Mutating a minibinder against inosine/xanthosine triphosphatase

The target is inosine/xanthosine triphosphatase from Candidatus Amesbacteria, possibly a single domain of it.

Target sequence: MEMVGGTEDPKISTNIDVQRLKTDLGINPEIIKQIAALDIPETVVVSSASPIKVNTVRDTLKVLCPDRHFEVEGVKAPSGVDEQPLGQTTIRGALNRLENATRSRGTNAGAEDFAVISIENGLFRESHGYSQDVDLHEEIDPRAEYDDRAVAAIKIPGHKVVTQISPTSEAVRFPKSAIMAAVHAKGGLAENSAGSKLKEVGAVADNQNPHSELTRNRPGGPLPREDQMARVIARGIMQLTKFK

Starting binder sequence: GERYFSLDELNLIFQFRFELKELREEGKKFTKEEIKEKFKKFQKEFYPDDDLDLDLSDDDFDRFFG

Co-folded model of the target and the binder:
Amino acid sequence: MEMVGGTEDPKISTNIDVQRLKTDLGINPEIIKQIAALDIPETVVVSSASPIKVNTVRDTLKVLCPDRHFEVEGVKAPSGVDEQPLGQTTIRGALNRLENATRSRGTNAGAEDFAVISIENGLFRESHGYSQDVDLHEEIDPRAEYDDRAVAAIKIPGHKVVTQISPTSEAVRFPKSAIMAAVHAKGGLAENSAGSKLKEVGAVADNQNPHSELTRNRPGGPLPREDQMARVIARGIMQLTKFK
Amino acid sequence: GERYFSLDELNLIFQFRFELKELREEGKKFTKEEIKEKFKKFQKEFYPDDDLDLDLSDDDFDRFFG
């Protein structure tokens, strides 16, 4: 099953486009050496039990650290925010999950022999900035356009905690019909994600990977959810190599 | 007045809030001026190429980091 005369692509369990990830983010041998110097622990905790998140983290680490094996495990860690986070609440949710996953693993012994990676998707306004009130509970403006973006929060022992937010080039426009379906559902955005409404409103044929369908005409090709998450995780880890 | 922040500016603000939270949980205490100096240093570490130069008012510091 090994490629004859091929490159040394890692064996991954997701459909992440490894070559596109490396090319678009500039992941080359020099960057891989810098990432190796971070000394990421063998144990990596994902602040979610979601298979898509756990497998994406595992596969992203295989790309960034091809000579390493990681024990990647998911734990359920509350975000403390709505089921459909908006804007800056999404960042707060990711950091809350990271902190709660860290505590649930038990850090009182002084040694933290594990890394924590938290991923939270949320809706961000396409235009205008965000309020200076960081505790603001945003509401959907029916006249605005919203993009789904991933936020990664990453804690590697010995390094600062970093967050990354999917840039505009990797944001996924959500149809207003799905957003408003979640707003009007029982419990509103506190209990319903816009993503859970995409098939119902006819925006996607199958909800297994709605980002792929929503981005089918994107220049450079579709951006499935695993690819969006892998990119934001990789950007966060790469940013750690630049701290002094 | 009302101020809007870019995603990069928000990301920086939340990162520093989290760093301060961790330091305070270790029992460390800071004056407002010390927080301003730490934020300035943190900003350069987080964005070493000086692409981002976020200048916050005293009210903003109290709101975000108080």

All structures and effects on binding described here are computed rather than measured, and they may be mistaken.

The first trial makes F5→Y in the binder's N-terminal loop, and predicted binding is about the same. Either residue forms a backbone hydrogen bond with target Y130 and rests against target Q132. The added hydroxyl finds no partner, while the salt bridge from binder R17 to target D135 disappears. The starting sequence remains the best design so far.

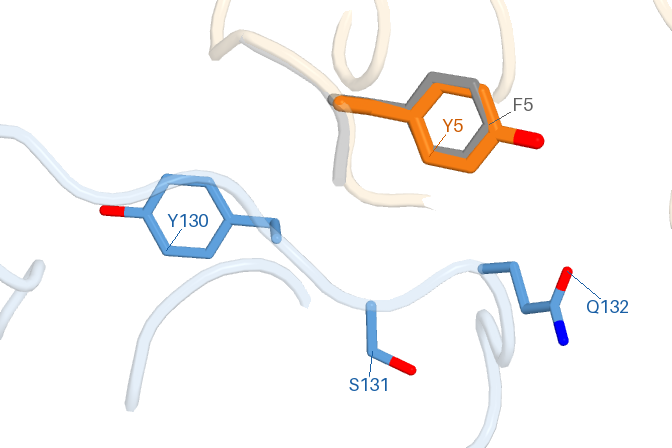
F5→Y beside target Y130, S131 and Q132, with the old side chain in gray, the new one in orange and target residues in blue. Each close-up shows one of several predicted models, with close polar atoms joined by dashes; the discussion ignores those that don't recur across predictions.

Trial 2, Q15→M in the binder's first helix, gives a better predicted binder. The glutamine lies against target V162 and T163, hydrogen bonding to T163 and to the backbone of V161 and T163. Methionine gives up those bonds but keeps the packing, and elsewhere binder R3 stops leaning on target Q132. A flexible, nonpolar side chain probably suits this stretch of strand because it covers the valine and threonine without the cost of stripping water from an amide. M15 is carried forward.

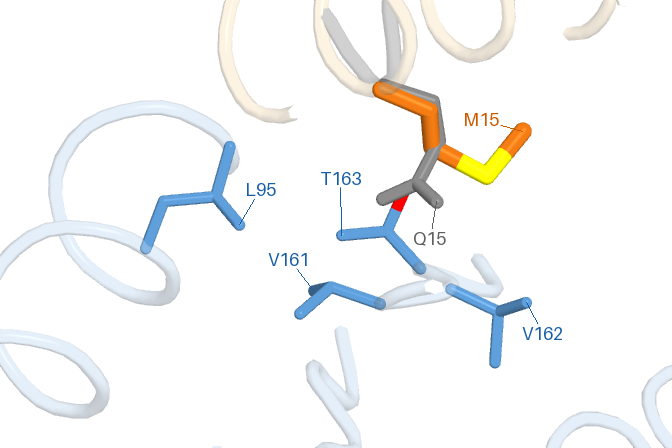
Q15→M with target L95, V161, V162 and T163.

Trial 3 combines E19→K in the first helix with E45→L in the second, and the predicted loss is large. Binder E19 forms a salt bridge with target K160, and the lysine replaces it with one positive charge close to another. L45 keeps the glutamate's contact with target F243 and also reaches K160. Other packing shifts, with binder F14 leaving target L95 and binder F42 leaving K160. Charge repulsion is the likeliest cause, though the mutations are not tested apart, and both are dropped.

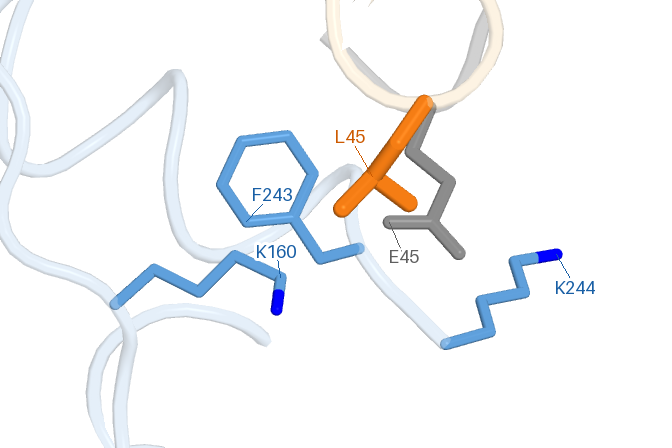
E45→L with target K160, F243 and K244.

In trial 4, M15→E is expected to hurt badly. Methionine sits against target V162 and T163, whereas the glutamate variant cannot be placed on the target with confidence, so its contacts are unknown. Glutamate is nearly the shape of the original glutamine, which points to its charge as the problem: it would probably be partly buried against the strand. M15 stays.

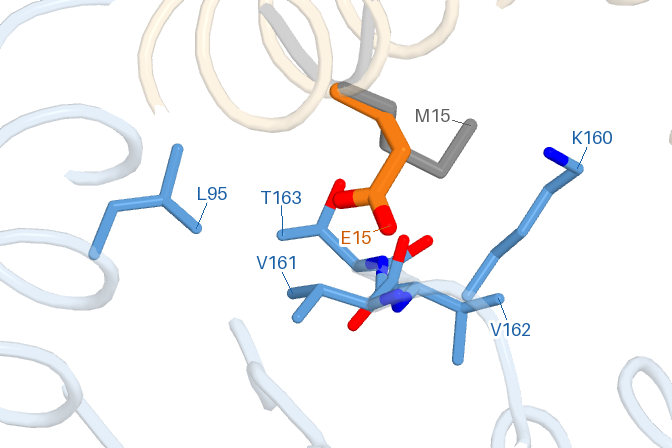
M15→E, laid onto the earlier design's pose, with target L95, K160, V161, V162 and T163.

Trial 5 pairs I13→L in the first helix with F42→Y in the second and leaves predicted binding essentially unchanged. Binder I13 only grazes target V134, and leucine has no lasting contact with the target. Y42 lies against target K160 just as the phenylalanine does, and binder R17 slips off V134. These conservative swaps seem to alter little at the edge of the interface, and neither is kept.

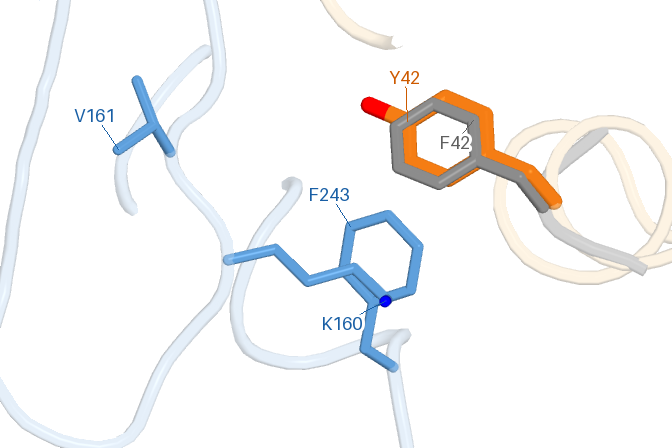
F42→Y with target K160, V161 and F243.

For trial 6, R3→Q in the N-terminal loop, there is no clear predicted gain or loss. The backbone-to-backbone hydrogen bond with target Q132 survives, and the glutamine's backbone also bonds to Q132 in another way. Since this position engages the target mainly through its main chain, the arginine's charge appears dispensable. The best design so far retains R3.

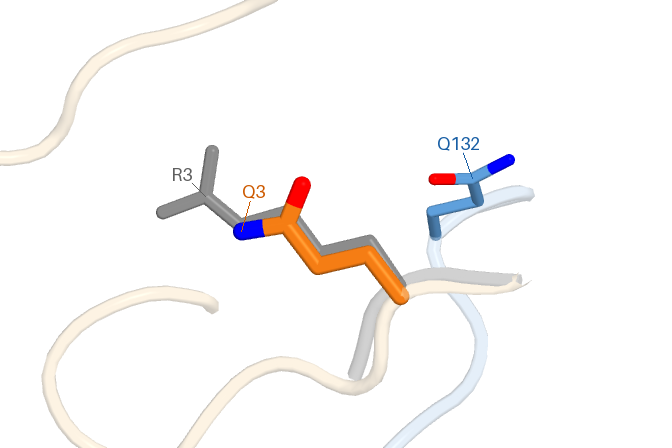
R3→Q with target Q132.

Trial 7 makes M15→F and E22→M, both in the first helix, and is predicted to impair binding severely. Before the change, binder M15 covers target V162 and T163, and binder E22 forms a salt bridge with target K155. Afterward, the model finds no reliable arrangement of the complex. A rigid ring may not fit where methionine can bend, and the uncharged M22 cannot form the salt bridge. Either could be responsible, and neither is kept.

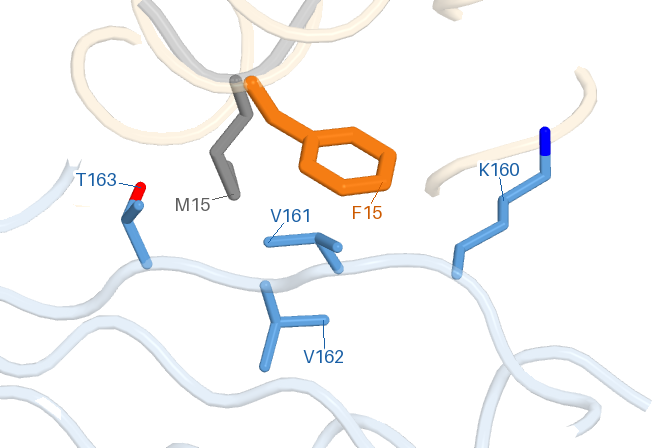
M15→F with target K160, V161, V162 and T163.

With Y4→S in the N-terminal loop and F18→R in the first helix, trial 8 yields a poorer predicted binder. Binder Y4 spreads across target G129, Y130 and S131, while serine reaches only G129. Binder F18 covers target L95, L98, E99 and V161, and arginine exchanges all that packing for a salt bridge with E99. The bridge from binder E22 to target K155 is also lost. A new ion pair seems not to repay the removal of two aromatic surfaces, though their shares cannot be separated. Both mutations are discarded.

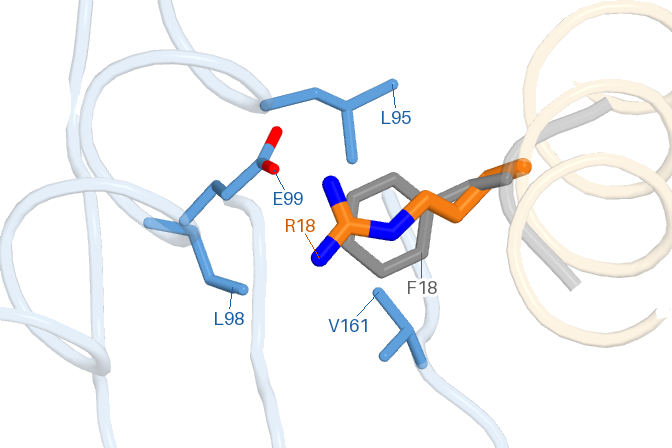
F18→R with target L95, L98, E99 and V161.

Trial 9 introduces E22→Y in the first helix and F46→V in the second, for a predicted loss. Tyrosine gives up the salt bridge with target K155 and settles on nothing in its place. Binder F46 lies against target Q239 and F243, with a backbone hydrogen bond to Q239, but the shorter valine touches only F243. Nearby, binder E45 leaves F243 for a salt bridge with target K160, and binder P48 meets target K244. These new contacts apparently fail to make up for the lost bridge, the lost ring or both, so E22 and F46 stay.

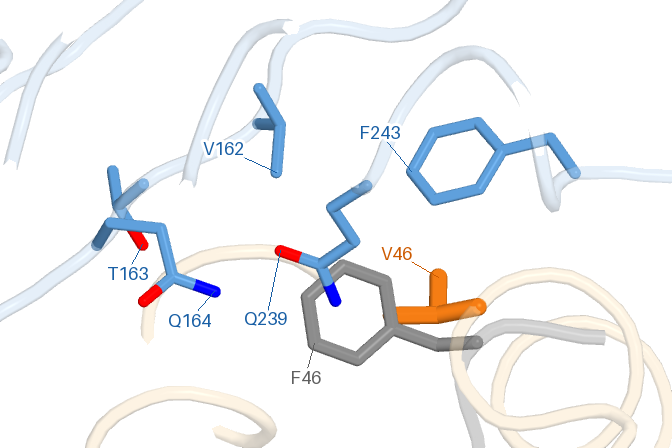
F46→V with target V162, T163, Q164, Q239 and F243.

In trial 10, F14→Y in the first helix and F64→Y in the third are together predicted to neither help nor hurt. Y14 keeps the phenylalanine's contacts with target Q88, I91, R92, L95 and V134, and adds hydrogen bonds to R92 and the backbone of V134. Y64 remains against target Q132 and V134 and bonds to the backbone of Q132. The new bonds may merely replace those the hydroxyls would make with water. The pair is not adopted.

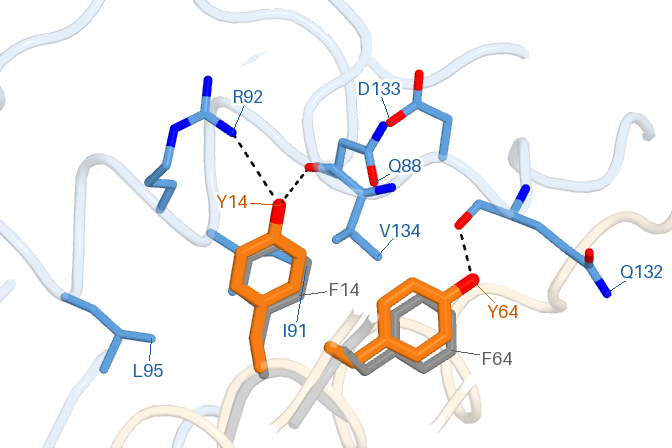
F14→Y and F64→Y with target Q88, I91, R92, L95, Q132, D133 and V134.

Trial 11 makes F14→L in the first helix and F42→A in the second, and is predicted to improve binding. Leucine keeps the ring's contacts with target Q88, I91, R92 and V134 but no longer reaches L95. Alanine loses the contact with target K160. Around them, binder L10 gains V134, binder N11 packs less against target T163, and binder R17 leaves V134 and comes near the like charge of R92. The contacts do not readily explain the gain. Smaller side chains might let the helices seat more comfortably, but neither mutation can be credited alone. Both join M15 in the best design so far.

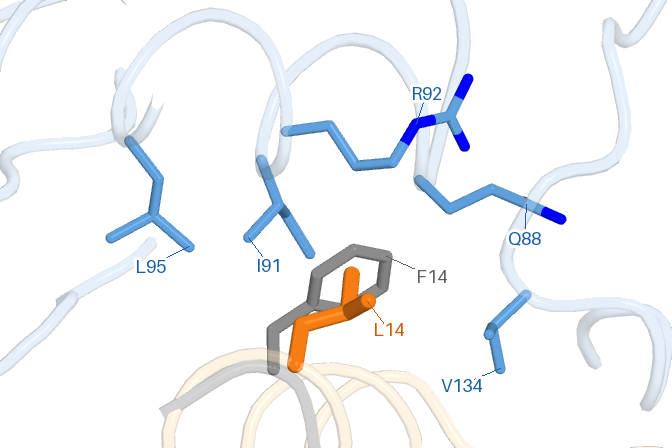
F14→L with target Q88, I91, R92, L95 and V134.

Trial 12, F5→T in the N-terminal loop with F64→E in the third helix, produces a much poorer predicted binder. Binder F5 lies against target Q132 and V134 and bonds to the backbone of Y130, whereas threonine loses that bond and only brushes Y130 and Q132. Binder F64 also rests on V134, and glutamate makes no stable contact. Binder Y4 loses target G129 and binder L14 loses V134 as well. The two rings may jointly cover V134 and hold the loop in place, a job that small or charged residues would do poorly. Neither mutation is kept.

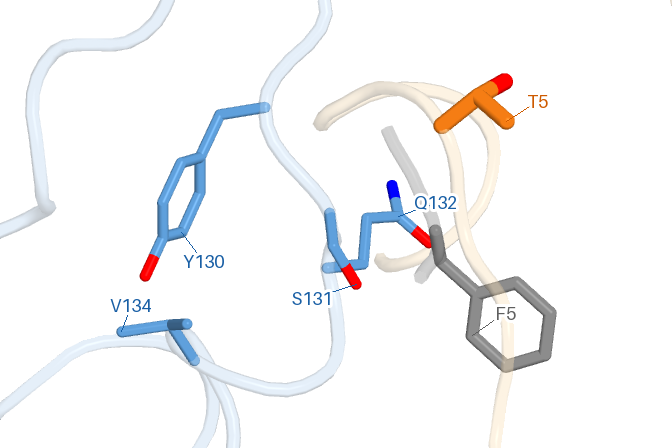
F5→T with target Y130, S131, Q132 and V134.

L10→I, in the first helix, makes little predicted difference in trial 13. Leucine touches target Q88, I91, Y130 and V134, and isoleucine keeps only Q88 and Y130. Binder L7 also loses target R149. The position seems to tolerate a differently branched nonpolar residue despite the reduced packing, and L10 stays.

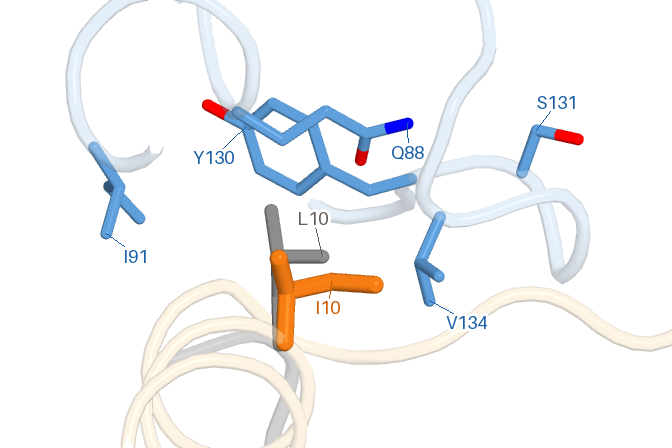
L10→I with target Q88, I91, Y130, S131 and V134.

Trial 14 makes F18→Y in the first helix, and predicted binding again holds level. Tyrosine covers the same target residues, L95, L98, E99 and V161, with no new hydrogen bond. Together with trial 8, this suggests that the nonpolar ring is what matters here and the hydroxyl is simply tolerated. F18 is retained.

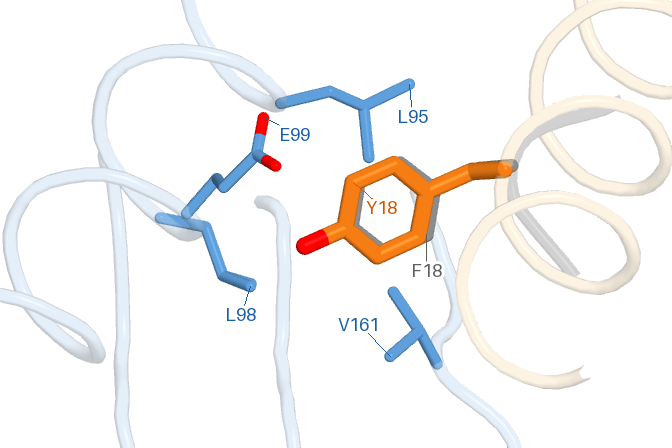
F18→Y with target L95, L98, E99 and V161.

Trial 15 combines F5→M in the N-terminal loop with L10→M in the first helix and is expected to bind about as well as the best design so far. M5 keeps the backbone bond with target Y130 and the contact with Q132, but loses V134. M10 keeps target Q88 and Y130 while losing I91 and V134, and binder R63 gains a salt bridge with target D133. Position 5 thus appears not to need a ring, at least with F64 present. Neither mutation is carried forward.

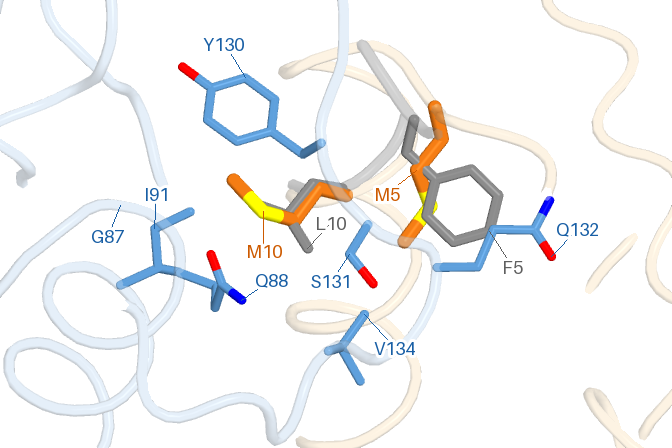
L10→M and F5→M with target G87, Q88, I91, Y130, S131, Q132 and V134.

The best design overall comes from trial 11 and carries F14→L, Q15→M and F42→A. It is a far better predicted binder than the starting design, and its interface is modelled with confidence.

Final binder sequence: GERYFSLDELNLILMFRFELKELREEGKKFTKEEIKEKFKKAQKEFYPDDDLDLDLSDDDFDRFFG

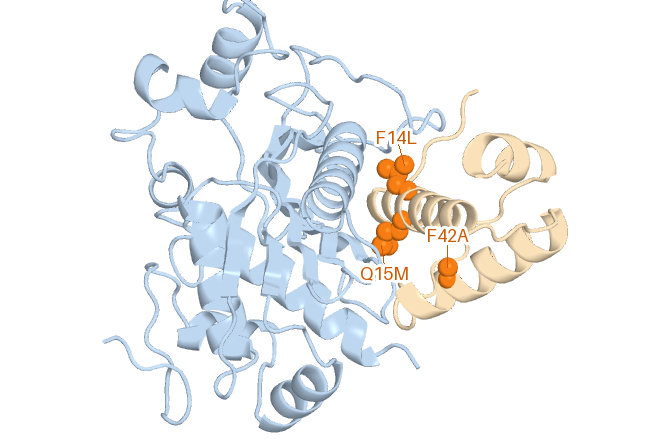
The whole final complex, with the target in pale blue, the binder in pale orange and the side chains that differ from the start as orange spheres.

The predictions favor a binder whose first helix presents a largely nonpolar face to this target. Binder L7 meets target F124, Y130, R149 and I165, and binder N11 hydrogen bonds to T163, though neither position is varied. Position 10 accepts leucine, isoleucine or methionine near target Q88 and Y130. Leucine at 14, against target Q88, I91, R92 and V134, is favored in combination with alanine at 42. Position 15, over target V162 and T163, has the clearest preference, with methionine ahead of glutamine and glutamate strongly disfavored. Position 18 suits phenylalanine or tyrosine over target L95, L98 and V161.

Around that face, the predictions favor keeping binder E19 and E22 opposite target K160 and K155, and F46 against target Q239 and F243. The N-terminal loop does best with its backbone paired to the target's Y130 to Q132 stretch, Y4 in place and a sizable, mostly nonpolar residue at 5, along with a ring at 64 near target V134.

Beyond glutamate at 15, the evidence on what to avoid comes from paired mutations: a positive charge at 19, loss of the acid at 22, phenylalanine at 15, and small or charged replacements for the rings at 4, 5, 18, 46 and 64. Hydroxyls added to existing rings bring no predicted gain, even when they make new hydrogen bonds.